# Fitting a nanobody to the helices of a phage tail assembly protein

How do you grip a helical surface where greasy methionines, valines and leucines lie beside charged glutamates? A binder has to cover the nonpolar patches without cutting the charges off from water or a partner. That is the problem posed by this phage tail assembly protein from Burkholderiales, or possibly one domain of it.

Target: MEPITHTLKHPVELKNKDGDVIETITELQLKRFKGADIRAIGNAKSKGEGEMMAVMISRSAGIPPSTFDQLDGEDVTEVGVLVAGFIGGALQIGVT

Starting nanobody: QVQLVESGGGPVEAGGSLRLSCAASGRTDNILLMAWFRQAPGKEREFLSVLPLFFGLRSIADSVKGRFTMSRDPAKITVYLQMNGLKPEDTAVYYCAASTEGPSSLEDLEETFKDWGQGTQVTVSS

In silico complex, binder last:
């Protein structure tokens, strides 16, 4: 299954410690989950919906939590709809 | 074999509000997404809002942003569409849809949904 490309409505600027922009993220490549991702998502679910969402999106997009934290809420919502489709039967992992 | 039943439509005066409901029954265990669409006479069906059942997140179309809000009942597979500030151009048949699969893109949302309700008529008078 090919990754889904999502163009951010609000690009994220990554900066070095001097404050210089070293990269601007304008789109995310959203990948399906592997077993390690499913485990991490299951663990995050026990910490609440917000943590679960952060882990799901970060792992699908291959971005660190610090980059996720900079995403605009509108982009988080749209990406959330897209990655929710990857969870399907995978969330039968017995974390409940 | 998901059955979707919309309710809450009807006549309403411009500026008024309505709340639509959609109850899912049958094989609901695998539903990932639920959505609202509408179709006005002589027009193509229009996406309004989609909600992943795992999250409280919702996406809403620009044309109705600020006026319509989608929500869910966490105790059962029921979603709502709160419609405020209604205008005559909101007159349409409103459809609930469900999917057990994710979309390939936000542009392909309608194609993703395989289970549809019969629709409920909303008529906004001036």
């Amino acid at each position: 299954m090919e990754p889904i490309t999502h163009t951010l409505k609000h690009p994220v600027e990554l900066k070095n410690k001097d404050g210089d922009v070293i990269e601007t993220i304008t789109e995310l490549q959203l990948k399906r989950f592997k077993g390690a991702d499913i485990r991490a998502i299951g663990n995050a679910k026990s910490k609440g919906e917000g943590e679960m969402m952060a882990v799901m999106i970060s792992r699908s997009a291959g971005i660190p939590p610090s980059t996720f934290d900079q995403l605009d809420g509108e982009d988080v919502t749209e990406v959330g709809v897209l990655v929710a489709g990857f969870i399907g039967g995978a969330l039968q992992i017995g974390v409940t | 074999q998901v059955q979707l039943v919309e309710s809450g439509g009807g006549p309403v005066e411009a500026g008024g509000s309505l709340r639509l409901s959609c109850a899912a029954s049958g094989r609901t265990d695998n539903i990932l997404l639920m959505a609202w669409f509408r179709q006005a006479p002589g027009k193509e069906r229009e996406f309004l809002s989609v909600l992943p059942l795992f999250f409280g997140l919702r996406s809403i179309a620009d044309s109705v942003k600020g006026r319509f809000t989608m929500s869910r009942d966490p105790a059962k597979i029921t979603v709502y569409l709160q419609m405020n500030g209604l205008k005559p151009e909101d007159t349409a048949v409103y459809y609930c849809a469900a999917s057990t699969e994710g979309p390939s893109s936000l542009e392909d949302l309608e194609e993703t949904f395989k289970d549809w309700g019969q629709g409920t008529q909303v008529t906004v008078s001036s």

All structures and binding effects here are computed estimates, untested by experiment. Numbering runs sequentially along each chain, following no antibody scheme. Each round edits the nanobody that is the current lead.

## CDR1 and CDR3 at the rim

What does L33I+S104V do? L33 grazes target V81 and A84, and S104 grazes target I4.

Result: The variant is predicted to bind worse. It has no reliable modeled pose, so neither edit can be singled out.

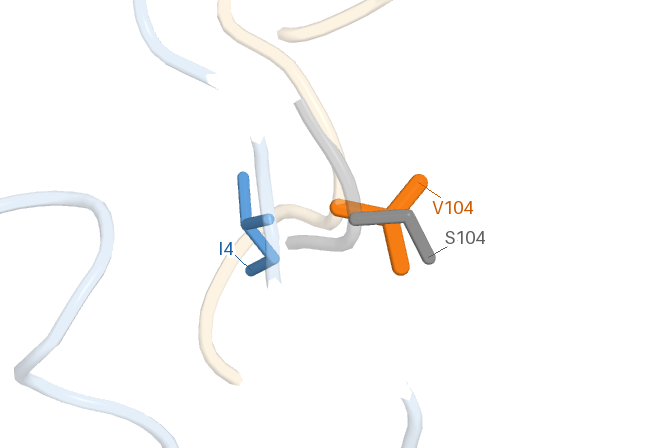
S104V near target I4, with the old side chain gray, the new one orange and target residues blue. Only one of the repeated predictions is pictured each time, with dashes for its possible hydrogen bonds; some don't hold up in repeat predictions, and the text doesn't count them.

How does L32F+S104N fare? L32 rests on target G85 and G88, while S104 sits near target I4.

Result: Predicted binding is worse, and the placement is uncertain. Glycines let a side chain approach the backbone closely, and a rigid ring may fit there less well than leucine.

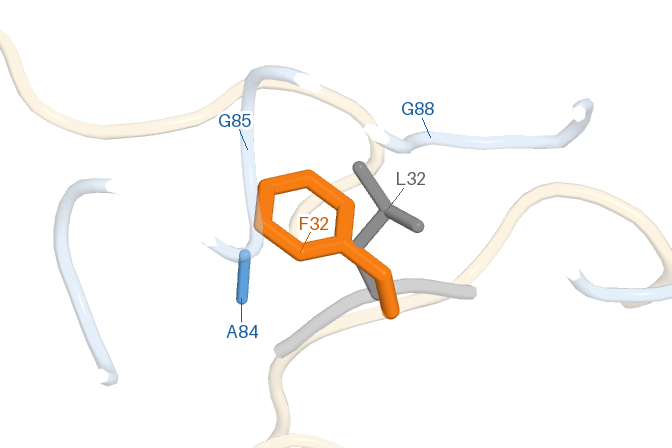
L32F beside target A84, G85 and G88.

## CDR2 and the methionine patch

What about F54Y+L57F? F54 lies against target I87 and L91, and L57 against target M53, T77 and G80.

Result: Predicted binding hardly changes, so the starting design stays. Y54 hydrogen-bonds to the target's G88 backbone and touches its Q92, while F57 covers target M53, G80 and V81. Nanobody F55 trades target E49 for A84, and the gains and losses may cancel.

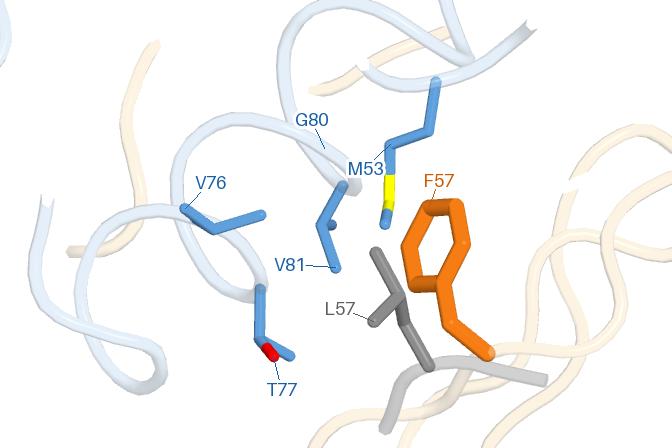
L57F among target M53, V76, T77, G80 and V81.

Where does P52V+F55L take us? P52 sits on target V81 and A84, and F55 on target E49, M53 and M56.

Result: The pair is predicted to bind better and becomes the current lead. V52 keeps proline's partners, and L55 adds target M52. Nanobody L32 and F54 reach target A84 and P103 reaches target V81, although G56 loses its backbone hydrogen bond to target E49. Together, the two aliphatic side chains may let the loop nest more closely.

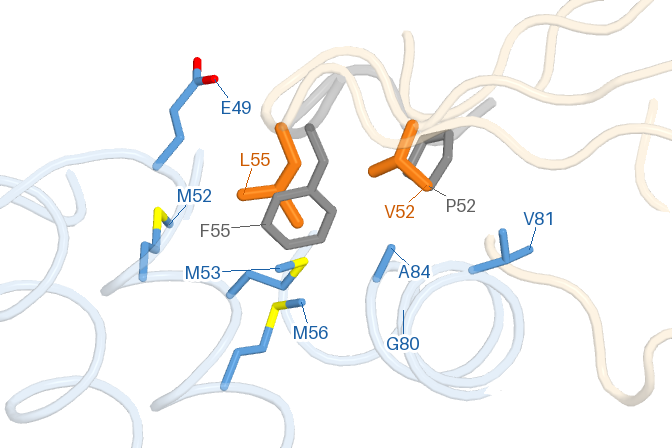
F55L and P52V with target E49, M52, M53, M56, G80, V81 and A84.

## Across the three loops

Does D29S matter? D29, in CDR1, only brushes target Q92.

Result: Predicted binding is about level, and the edit is not kept. S29 makes no lasting contact, suggesting that this position contributes little.

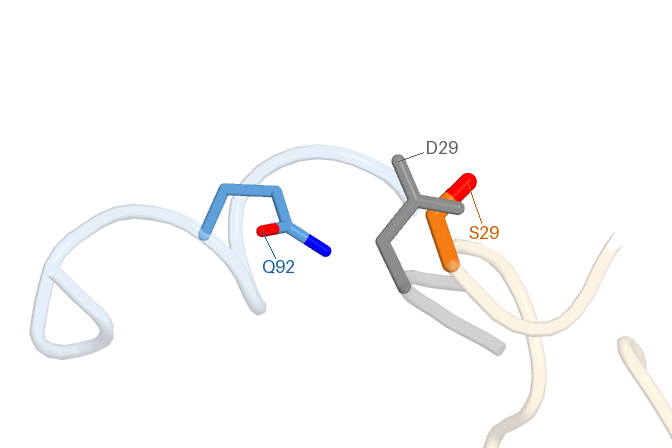
D29S near target Q92.

What happens with G102Y+P103S? In CDR3, G102 skims target G85 and P103 presses on target V81.

Result: This design is predicted to bind far worse and has no dependable pose. Glycine and proline both have unusual backbone preferences, so replacing them may reshape the loop.

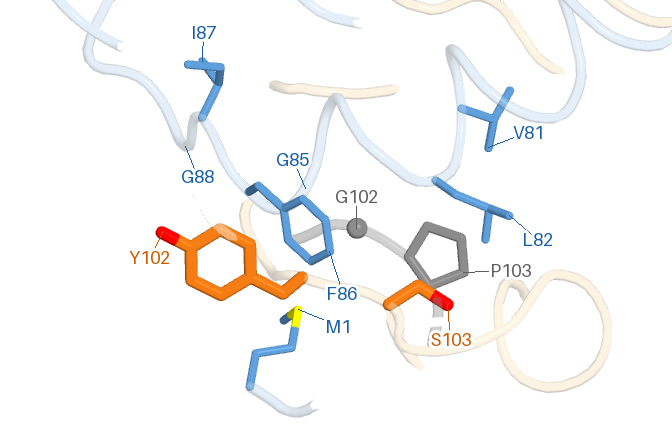
G102Y and P103S with target M1, V81, L82, G85, F86, I87 and G88.

And L55R+P103Y? L55 contacts target E49, M52, M53 and M56, while P103 meets target V81.

Result: Far worse binding is predicted, with no convincing placement. Arginine could in principle pair with target E49, but it also brings charge among methionines. Losing the proline may matter as much.

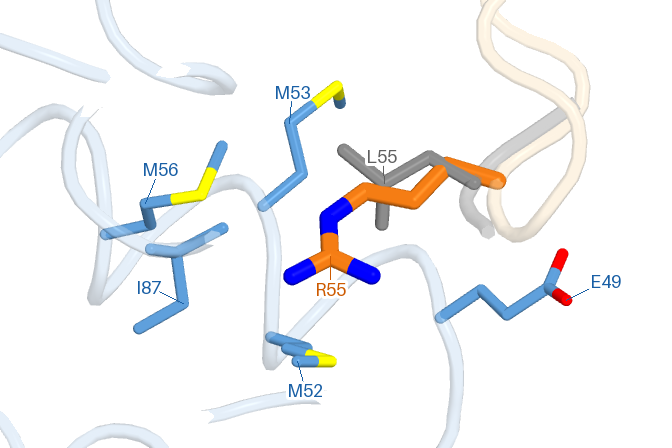
L55R, laid onto the earlier design's pose, with target E49, M52, M53, M56 and I87.

## Along the V81 helix

What does L106Y change? L106, in CDR3, lies across target E78, V81 and L82.

Result: The model predicts better binding, and Y106 joins the current lead. It keeps target E78 and V81 but gives up L82, and nanobody R72 loses a salt bridge to target E49. These contacts do not explain the gain, though a ring with a polar tip plausibly suits a boundary between valine and glutamate.

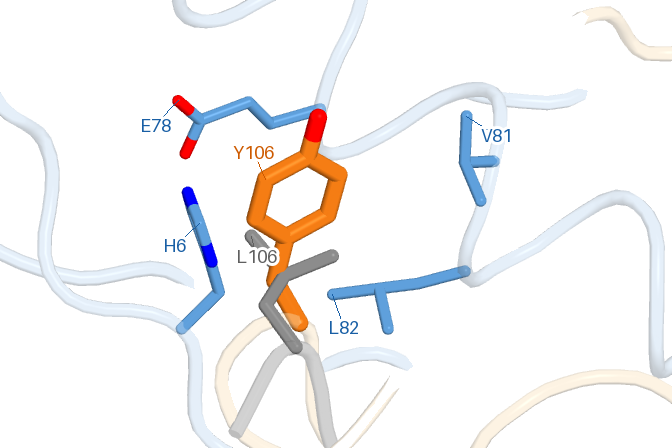
L106Y beside target H6, E78, V81 and L82.

How about L57S+R58A? L57 touches target M53, T77 and G80, while R58 just reaches target T77.

Result: This version is predicted to bind better, and both edits carry forward. S57 retains only target M53, and A58 still grazes target T77. In the framework, D62 gains a salt bridge to target K9, and K65 settles against target E74 while nearing the like charge of K9. Less bulk in CDR2 may let the framework approach.

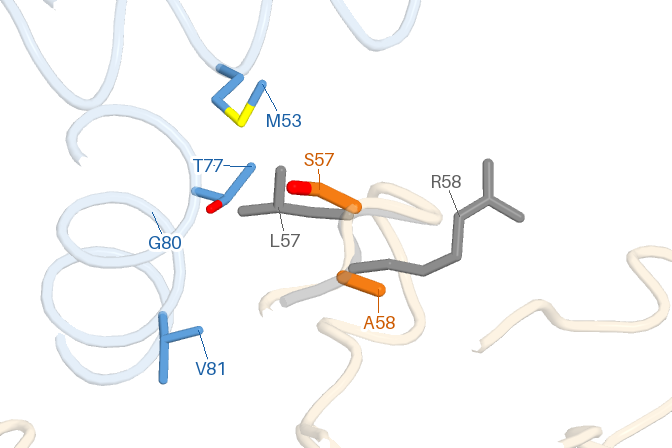
L57S and R58A with target M53, T77, G80 and V81.

What comes of N30H+Y106R? N30 lightly touches target Q92, and Y106 covers target E78 and V81.

Result: Predicted binding is much worse. H30 rests on target Q92 and R106 forms a salt bridge with target E78, but R106 leaves V81 and nanobody S57 leaves target M53. The new charge pair may be poor compensation for lost nonpolar contact.

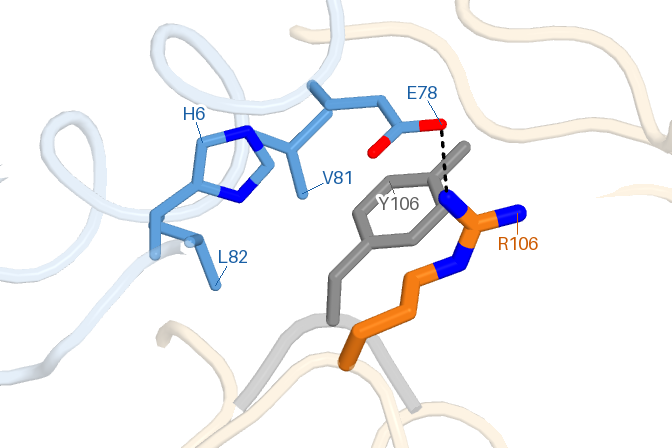
Y106R beside target H6, E78, V81 and L82.

## Around A84, I87 and the rim

What is the effect of L32G+A58S? L32 now sits on target A84, and A58 is at the edge of target T77.

Result: The pair is predicted to bind far worse, leaving no trustworthy pose. Glycine removes a nonpolar contact and loosens CDR1, making it the likelier cause, though neither edit is tested alone.

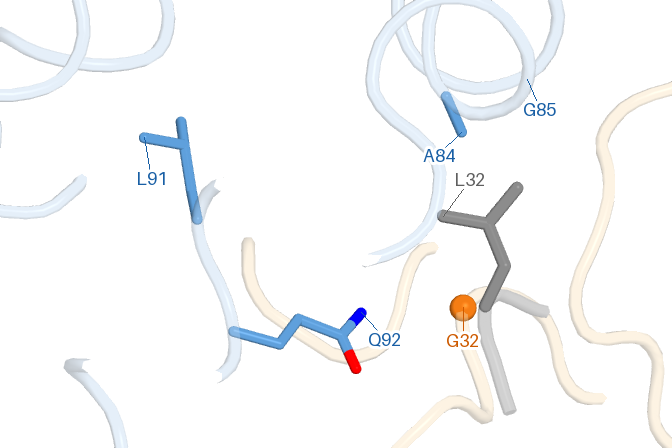
L32G near target A84, G85, L91 and Q92.

How does F54H+P103F behave? F54 now nestles among target M52, M56, A84, I87, L91 and T96, and P103 rests on target V81.

Result: Binding is predicted to be far worse, and the pose is unresolved. Histidine is probably too polar for this pocket, although the proline is also gone.

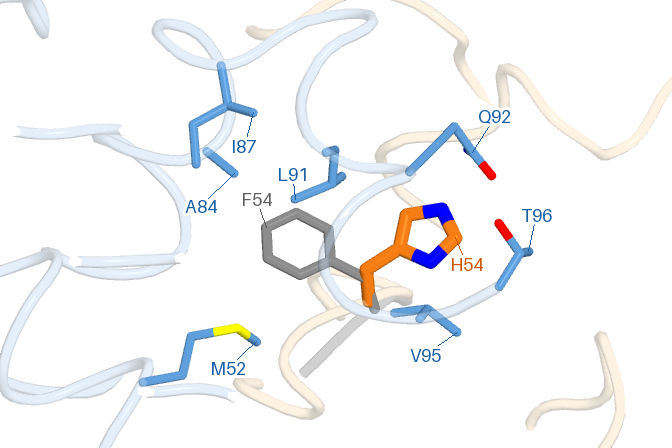
F54H among target M52, A84, I87, L91, Q92, V95 and T96.

What does S104R do alone? S104 has only a glancing contact with target I4.

Result: Predicted binding is essentially unchanged, and serine stays. R104 still just grazes target I4, while nanobody N30 gains a hydrogen bond to target Q92. This tolerance hints that the CDR1 edits caused the losses in the first two rounds.

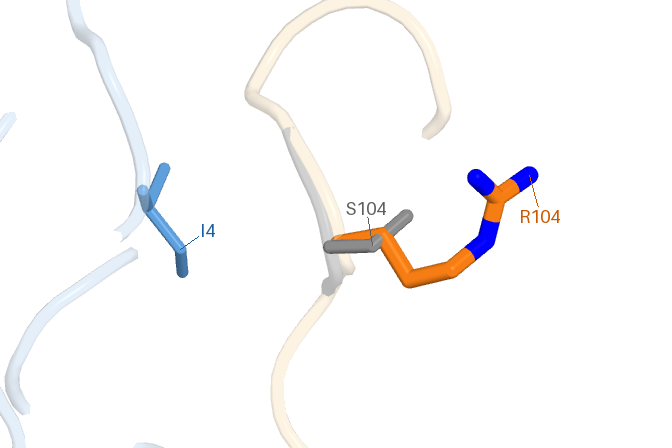
S104R near target I4.

What follows from F54N+S59R? F54 fills the pocket around target I87, and S59 lies against target T77.

Result: The prediction is for far worse binding, without a credible pose. Asparagine would leave much of the greasy pocket empty, and arginine may crowd target T77.

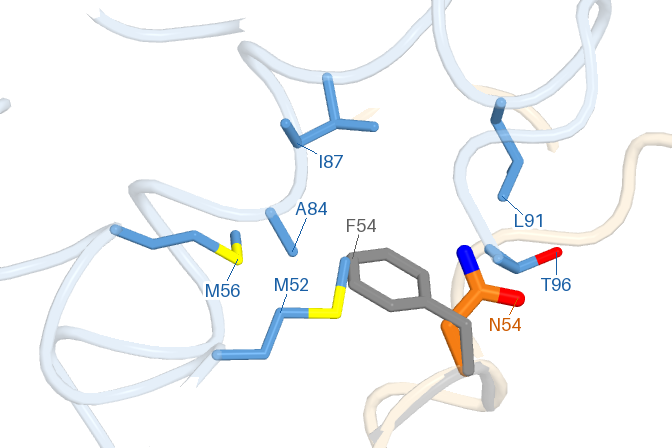
F54N, laid onto the earlier design's pose, with target M52, M56, A84, I87, L91 and T96.

## Between V81 and the methionines

How does L33N+Y106L compare? L33 and Y106 both contact target V81, and Y106 also meets target E78.

Result: It is predicted to bind much worse. L106 regains target L82, but N33 scarcely reaches target V81. Nanobody S57 hydrogen-bonds to target T77, while V52, L55 and S57 lose target A84, M52 and M53 respectively. Undoing the tyrosine probably costs something, and a polar residue at 33 may add to that.

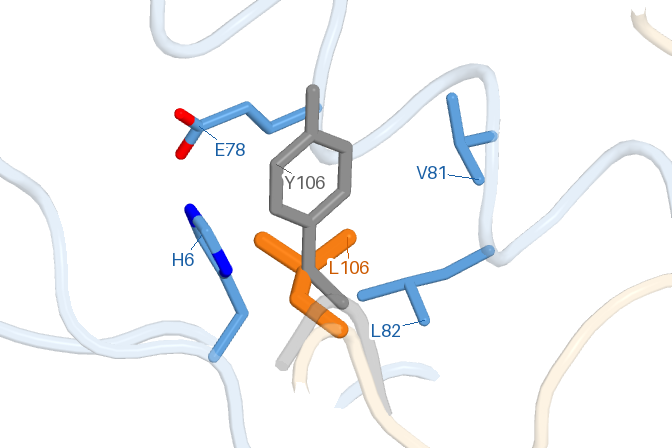
Y106L beside target H6, E78, V81 and L82.

What about N30H+L55Y? N30 skims target Q92, and L55 now lies on target M52 and M53.

Result: Predicted binding gets far worse. H30 meets target Q92, and Y55 shifts to target E49, G50 and M53. Nanobody V52 and F54 gain target M53, and S57 hydrogen-bonds to target T77, but L32, V52 and F54 all lose target A84. The larger ring may push the loops off that helix, though H30 cannot be excused.

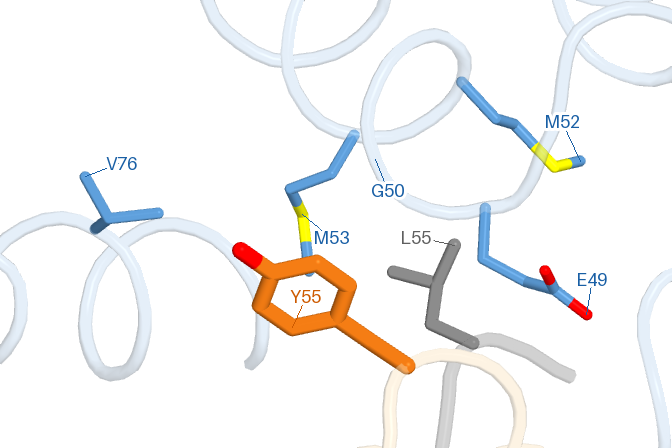
L55Y with target E49, G50, M52, M53 and V76.

## What this target wants

The best design carries P52V+F55L+L57S+R58A+L106Y. It has a confidently modeled interface and is predicted to bind far better than the start.

Final nanobody: QVQLVESGGGPVEAGGSLRLSCAASGRTDNILLMAWFRQAPGKEREFLSVLVLFLGSASIADSVKGRFTMSRDPAKITVYLQMNGLKPEDTAVYYCAASTEGPSSYEDLEETFKDWGQGTQVTVSS

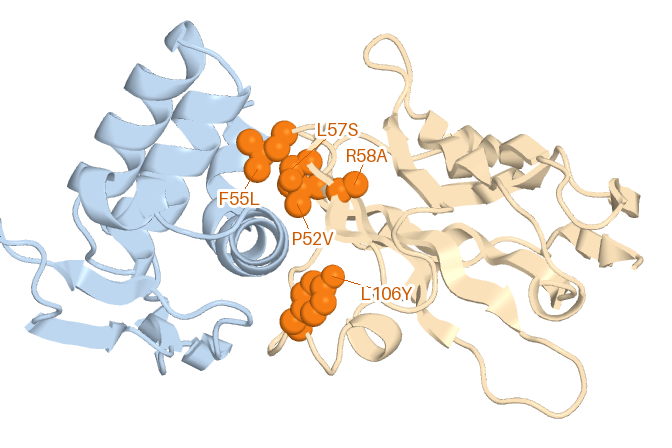
The final complex, with the target pale blue, the nanobody pale orange and side chains that differ from the start as orange spheres.

The predictions favor nonpolar cover for target V81 and A84, supplied by nanobody L32, L33, V50, V52 and P103. They favor a large hydrophobic ring at nanobody position 54 for the pocket around target I87, leucine at 55 against target M52 and M53, and tyrosine at 106 across target E78 and V81. Small residues at 57 and 58 do well together, while 29 and 104 appear tolerant.

In the final model, charge pairs come from the framework: D62, K65 and R72 meet target K9, E74 and E49 respectively. The predictions disfavor small polar residues at 33 or 54, glycine at 32, arginine or tyrosine at 55, arginine at 106 and replacing P103. Each of those warnings comes from paired edits, so the blame remains an inference.